User: What is the target?

Model: It is a MoaD/ThiS family protein from a Candidatus Jordarchaeia archaeon, possibly just one domain of it.

User: Here are the target and a 77-residue minibinder. Where do they meet?

Target: MKVIVQALSSLKYAAKKSKMLFTIENGATVRSLINLIREVDEKLFNAITVNEGQLNPGIIILINKVDIDLLQGIDTKLQDGDSVVFLSAVHGGDMLSY

Starting binder: SLKEDLKEIKEFFKEKVEEAKKDLSEEMRKKIVEELLEKIDSIVKGTKFDRKEEKALIYYTKEFLRTLYELKKKAQQ

Predicted structure:
Amino acid sequence: MKVIVQALSSLKYAAKKSKMLFTIENGATVRSLINLIREVDEKLFNAITVNEGQLNPGIIILINKVDIDLLQGIDTKLQDGDSVVFLSAVHGGDMLSY
Amino acid sequence: SLKEDLKEIKEFFKEKVEEAKKDLSEEMRKKIVEELLEKIDSIVKGTKFDRKEEKALIYYTKEFLRTLYELKKKAQQ
């Protein structure tokens, strides 16, 4: 399946591209997508994660403009054509460590 | 300053909640969220945040997203 990924706010400065198309396996989760990001854009991965790949608490993730905290969090399953937005309140390339 | 930006974003939230109450469609909710994303992008371009200010922005943004989602859920009942 294919999903559209956007890095917004300060994450635009970490990302190689602010908007990306990923081909992922059927049944993949947000966690699976984050792991794939590590393989293709390590700088973006390091901006959205802390402490051995845990999600940075300063990052908001939307699936089709719905916060994943209102869904199944990082284990939310993705669907073909989903829009996934990563948003940070942190200015520049530096991320808050929680 | 982020303090002025946080005041501006709180006013934006208030206005958009009222708009959402008038039109509970998924299209309106998505439009409002898109406007939020543009607003946050604009704020981040010009502002360096301290940790307290970043936490505040994250908190208000998440609360706003929850409010919109709950309005939509209520409308489906």
């Amino acid at each position: 399946m294919k999903v559209i990924v956007q890095a917004l706010s300060s994450l635009k400065y970490a990302a190689k591209k602010s908007k990306m198309l990923f081909t992922i396996e059927n049944g993949a989760t947000v966690r699976s997508l984050i792991n794939l990001i590590r393989e293709v854009d390590e700088k973006l991965f390091n901006a959205i994660t802390v402490n051995e790949g845990q999600l940075n608490p300063g990052i908001i993730i939307l699936i089709n403009k719905v916060d994943i905290d209102l869904l199944q969090g990082i284990d939310t399953k993705l669907q073909d054509g989903d829009s996934v937005v990563f948003l940070s309140a942190v200015h520049g390339g530096d991320m808050l460590s929680y | 300053s982020l303090k002025e930006d946080l005041k501006e974003i709180k006013e934006f939230f208030k206005e958009k909640v009222e708009e959402a109450k008038k039109d509970l469609s998924e299209e309106m909710r998505k439009k409002i969220v898109e406007e939020l994303l543009e607003k946050i992008d604009s704020i981040v371009k010009g502002t360096k945040f301290d940790r307290k200010e970043e936490k505040a922005l994250i908190y208000y943004t998440k609360e706003f997203l929850r409010t919109l989602y709950e309005l939509k859920k209520k409308a489906q009942q």

Model: The binder's second and third helices cover a target surface that includes hydrophobic L8, I60, L62, L70 and L87, charged K12, K65, D67 and D69, and a loop carrying A89, V90 and H91. All structures and binding effects discussed here are predicted, not measured.

User: What happens if the binder takes F to W at position 12 and I to L at 58?

Model: Predicted affinity rises, making this variant the current lead. On helix 3, L58 packs against the target's I60 and A89, where isoleucine met G58 and A89. Binder L37 loses its packing with target L62, and binder L57 with A89. Leucine's different branching may suit this patch, but W12, despite having no steady target contact, could also contribute.

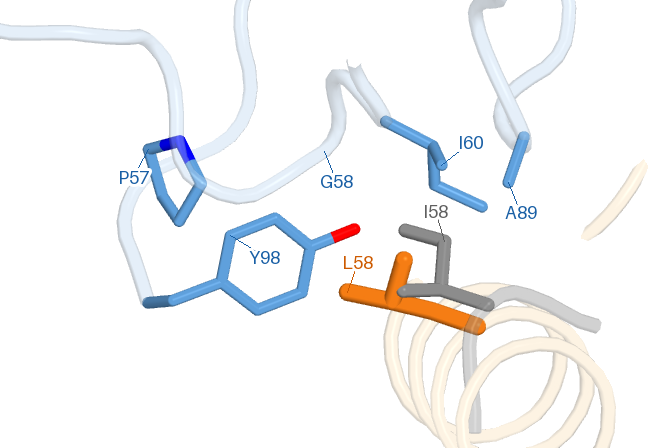
I to L at 58 near target G58, I60 and A89, with the old side chain gray, the new orange and target residues blue. Dashes in these pictures mark polar contacts in a single prediction; only those that persist from model to model count as bonds in the text.

User: And M to A at position 28 with E to D at 34?

Model: The pair is predicted to be neutral, so the lead stands. Position 28 makes no steady target contact, and the shorter D34 keeps both packing and a salt bridge with target K65. Binder T47 loses a backbone hydrogen bond to target H91, at no evident net cost.

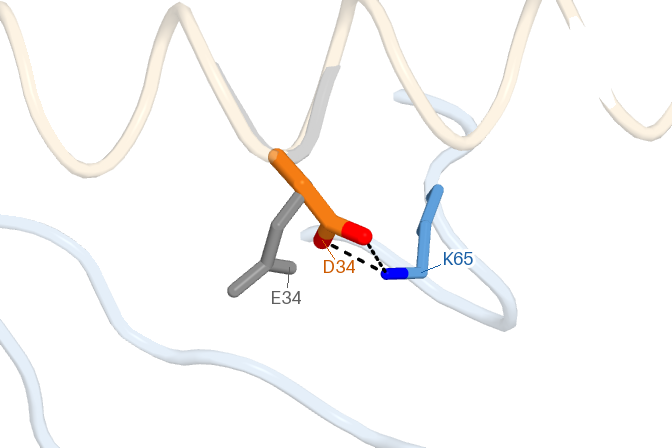
E to D at 34 beside target K65.

User: What about E to K at position 15, V to I at 44 and E to Q at 54?

Model: Predicted affinity hardly changes, and none is kept. Residue 15 lies off the interface. I44 trades packing on target V90 for A89 and H91, preserving the backbone hydrogen bond to H91. Q54 still rests on V90, suggesting that this contact needs no charge.

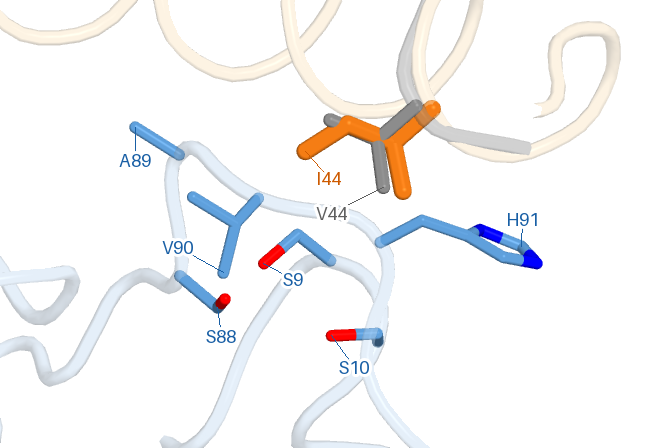
V to I at 44 near target A89, V90 and H91.

User: How about L to I at position 58, K to P at 62 and L to I at 65?

Model: Predicted affinity falls sharply, and the variant cannot be reliably placed on the target. In the lead, binder K62 lies against target I60 and forms salt bridges with D67 and D69, while binder L65 packs on D67. Proline removes the charge and probably disrupts helix 3, though either isoleucine may add to the loss.

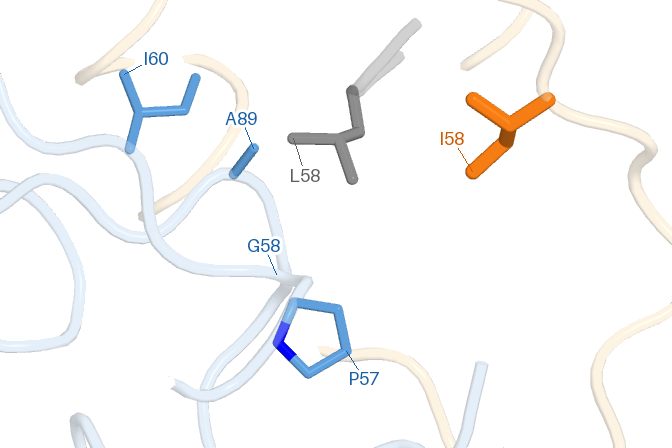
L to I at 58, overlaid on the lead's pose, near target I60 and A89.

User: Suppose R goes to V at position 29 and K to R at 62?

Model: That is predicted to be strongly deleterious. On helix 2, valine loses R29's hydrogen bonds to the backbone of target N64 and K65. R62 still packs on target I60, but bonds to the backbone of P57 and I59 instead of pairing with D67 and D69. Keeping the charge does not preserve the salt bridges here, although either mutation could explain the drop.

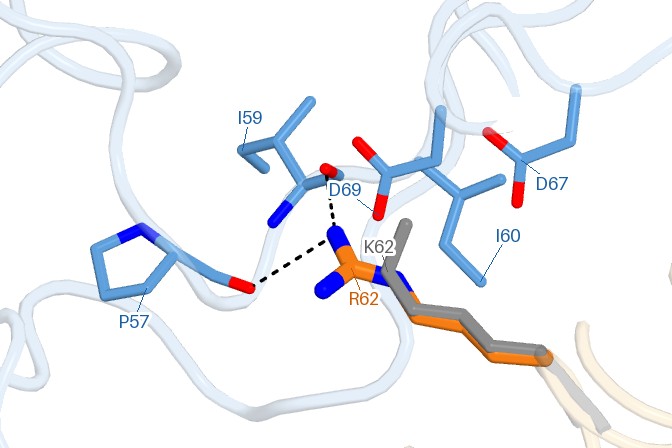
K to R at 62 among target P57, I59, I60, D67 and D69.

User: What comes of R to K at position 51, L to F at 57 and K to E at 62?

Model: They are predicted to diminish binding greatly, leaving the binding arrangement uncertain. The lead's R51 and L57 only graze the target. The likelier cause is E62, which would bring negative charge toward the target's acidic D67 and D69.

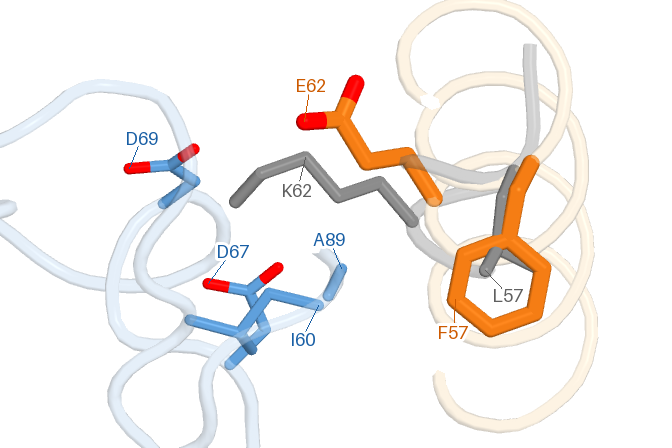
K to E at 62 and L to F at 57, overlaid on the lead's pose, near target D67, D69 and A89.

User: And I to G at position 40, L to M at 58 and R to Q at 66?

Model: Predicted affinity falls steeply, with no dependable model of the complex. All three positions pack against the target in the lead: I40 on L87, L58 on I60 and A89, and R66 on L70. Glycine removes a hydrophobic side chain and tends to destabilize helices, a plausible but unseparated cause.

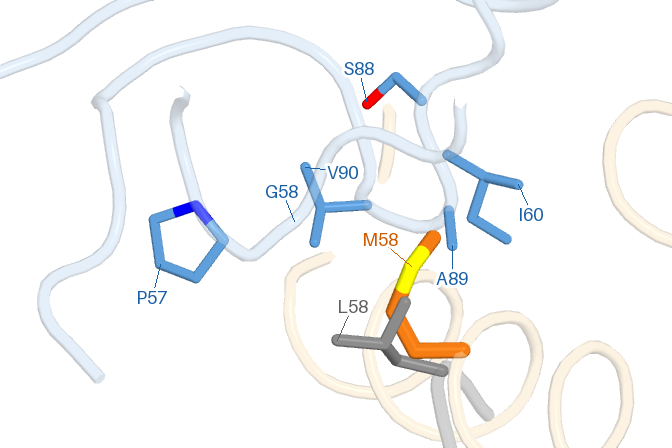
L to M at 58, overlaid on the lead's pose, near target G58, I60 and A89.

User: How does K to N at position 62 fare with R to Y at 66?

Model: It is predicted to be highly deleterious, and no trustworthy pose emerges. Short, neutral asparagine cannot reproduce lysine's salt bridges to target D67 and D69. A rigid tyrosine may also fit target L70 less well than flexible arginine.

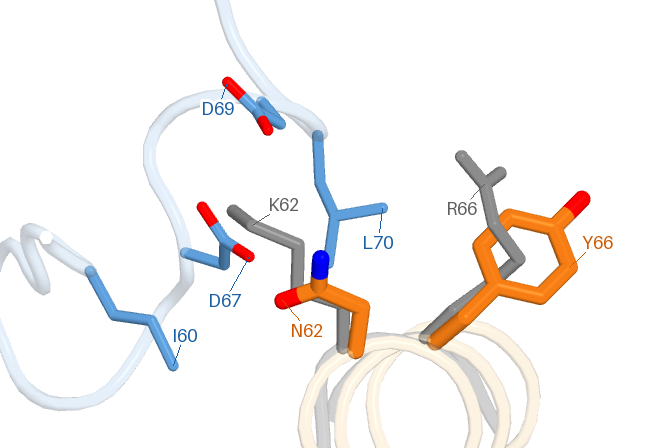
K to N at 62 and R to Y at 66, overlaid on the lead's pose, near target D67, D69 and L70.

User: What about R to M at position 29 and L to W at 58?

Model: Predicted affinity falls a long way. Methionine cannot donate arginine's hydrogen bonds to the target backbone and makes no steady contact. W58 packs on target G58 and I60 but leaves A89, while binder K62 gains packing on D67. The missing hydrogen bonds, the bulky ring or both may be responsible.

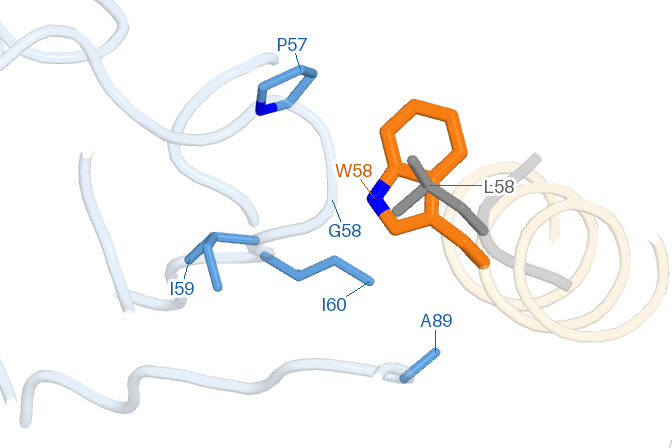
L to W at 58 near target G58, I60 and A89.

User: And L to I at position 37 with K to F at 62?

Model: These are predicted to diminish binding severely, and the binder's placement becomes uncertain. The lead's L37 rests on target L8 and L87, which isoleucine might fit differently. Phenylalanine could cover target I60, but offers no charge to D67 and D69.

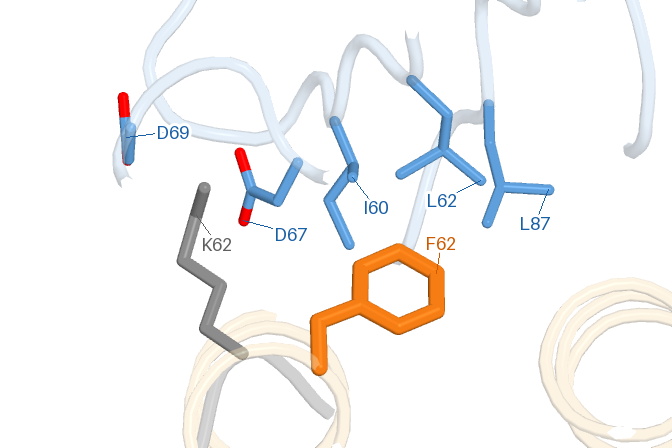
K to F at 62, overlaid on the lead's pose, near target I60, D67 and D69.

User: What follows from L to P at position 2, E to D at 34 and E to Q at 53?

Model: The combination is predicted to boost binding and becomes the current lead. D34 holds the salt bridge to target K65 but gives up packing there. Positions 2 and 53 have no steady target contact before or after. The contacts do not explain the gain, and D34 appeared earlier in a neutral variant.

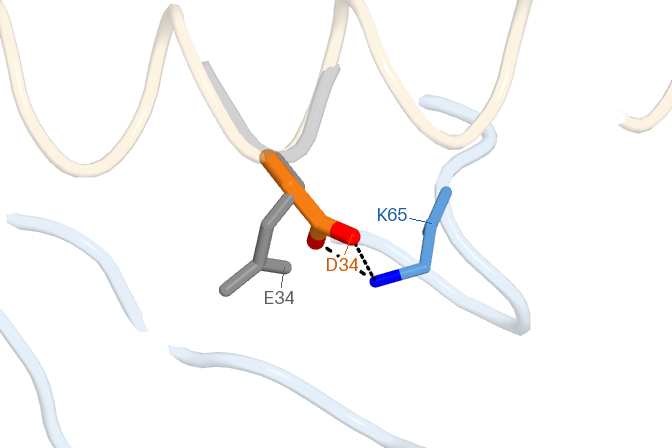
E to D at 34 next to target K65.

User: How about V to P at position 44, K to D at 48 and L to V at 65?

Model: Predicted affinity falls. P44 loses valine's packing and backbone hydrogen bond with target H91, and D48 loses a glancing contact there. The shorter V65 scarcely reaches target L62 and D67, where leucine packed. New contacts from binder L37, D41 and I43 to target L62, S9 and H91, respectively, apparently fail to compensate.

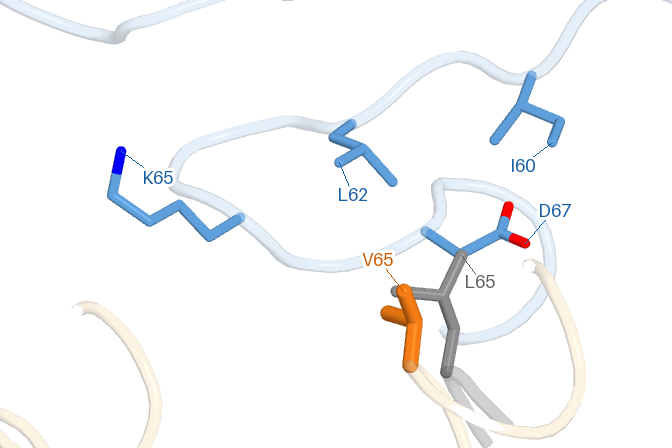
L to V at 65 near target L62, K65 and D67.

User: And I to L at position 9 with K to E at 14?

Model: Predicted affinity is essentially unchanged, so the lead stays. Both sit on helix 1 without steady target contacts, which probably explains why even a charge reversal is tolerated.

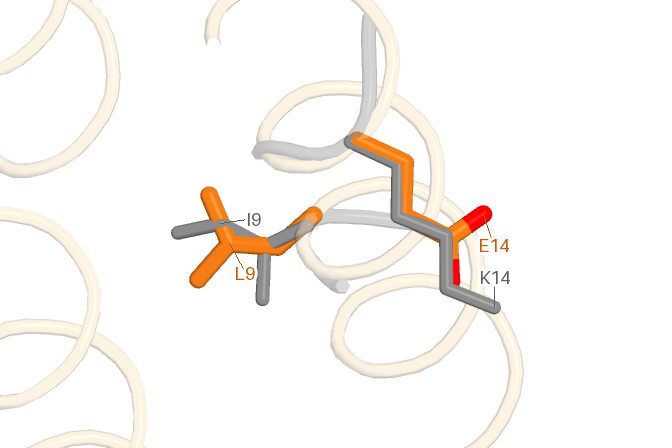
I to L at 9 and K to E at 14, with no target residue close enough to draw.

User: What about R to Y at position 29, D to N at 34 and L to A at 37?

Model: This variant is predicted to be deleterious. Y29 packs on target K65 and bonds to its backbone, but loses the bond to N64. N34 replaces the salt bridge to K65 with a hydrogen bond, and A37 is too small to do more than brush target L8 and L87. Each change could contribute.

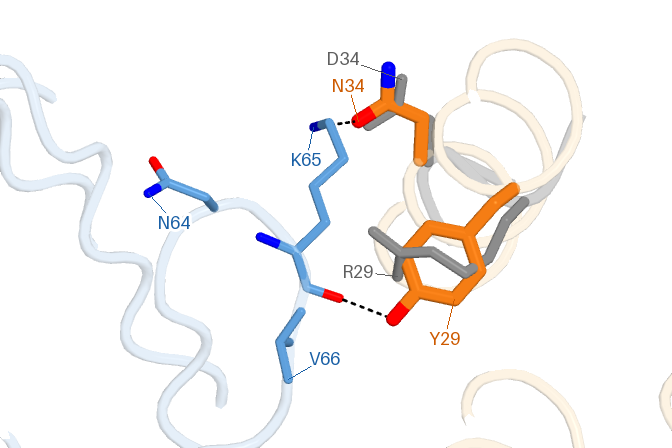
R to Y at 29 and D to N at 34 near target N64, K65 and V66.

User: Suppose R goes to P at position 29, D to F at 41 and V to M at 44?

Model: Predicted affinity falls markedly. P29 loses the hydrogen bonds to target N64 and K65 and may distort helix 2. F41 packs on target S9 and K12 but forfeits the salt bridge to K12. M44 spreads across target A89, V90 and H91 without the backbone hydrogen bond. Added packing seems a poor substitute for these polar contacts.

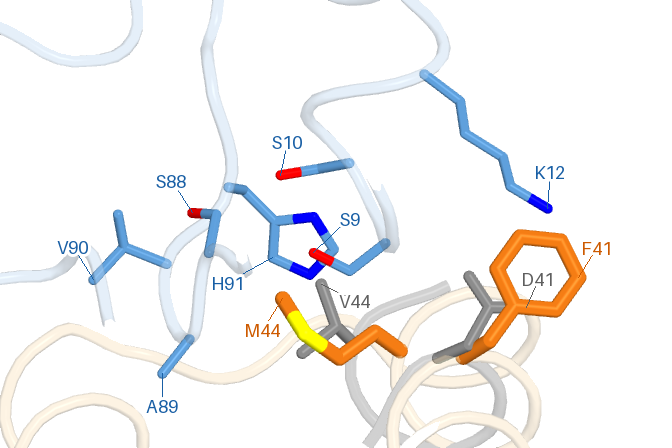
V to M at 44 and D to F at 41 near target S9, K12, V90 and H91.

User: And L to I at position 58 with T to I at 61?

Model: Together they are predicted to be neutral and are not retained. I58 only skims the target around G58 and A89, I61 packs on target I60 as threonine did, and binder L65 loses target L62. Either I61 offsets the looser fit, or leucine's advantage at 58 is small.

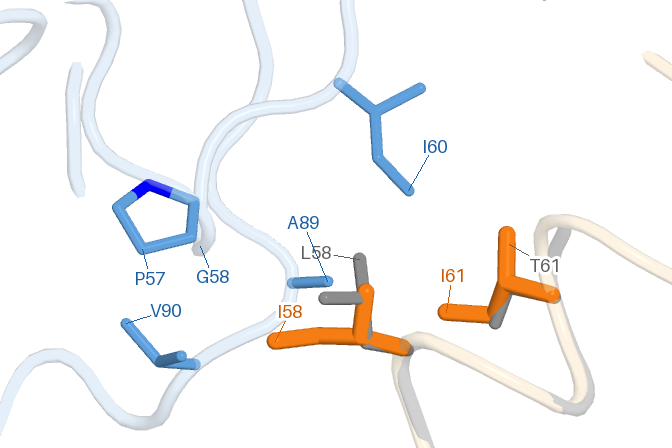
L to I at 58 and T to I at 61 near target G58, I60 and A89.

User: Which design comes out best?

Model: The best carries L to P at position 2, F to W at 12, E to D at 34, E to Q at 53 and I to L at 58. Its predicted affinity is far above the start's, and its interface is confidently modelled.

Final binder: SPKEDLKEIKEWFKEKVEEAKKDLSEEMRKKIVDELLEKIDSIVKGTKFDRKQEKALLYYTKEFLRTLYELKKKAQQ

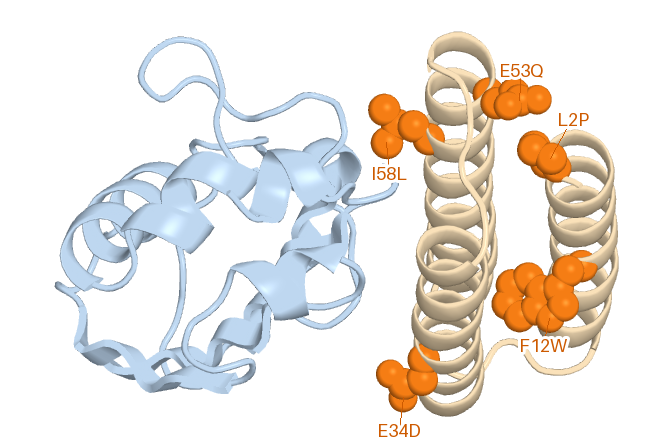
The final complex, with the target pale blue, the binder pale orange and side chains that differ from the start as orange spheres.

User: So what does this target want from a binder?

Model: The predictions favor keeping binder K62, lying across target I60 and pairing with D67 and D69, and binder R29, bonding to the backbone of target N64 and K65. Every variant replacing either has lower predicted affinity, though each also carries other mutations. Acidic side chains at binder positions 34 and 41 suit target K65 and K12.

Between these, they favor medium-sized aliphatic side chains: binder L37 and I40 against target L87, leucine or perhaps isoleucine at 58 near I60 and A89, and binder L65 against target L62. Valine or isoleucine at binder position 44 preserves the backbone bond to target H91, while binder R66 and Y69 cover target L70.

They argue against proline or glycine in the contacting helices, shrinking the packing side chains, and trading salt bridges or hydrogen bonds for hydrophobic bulk.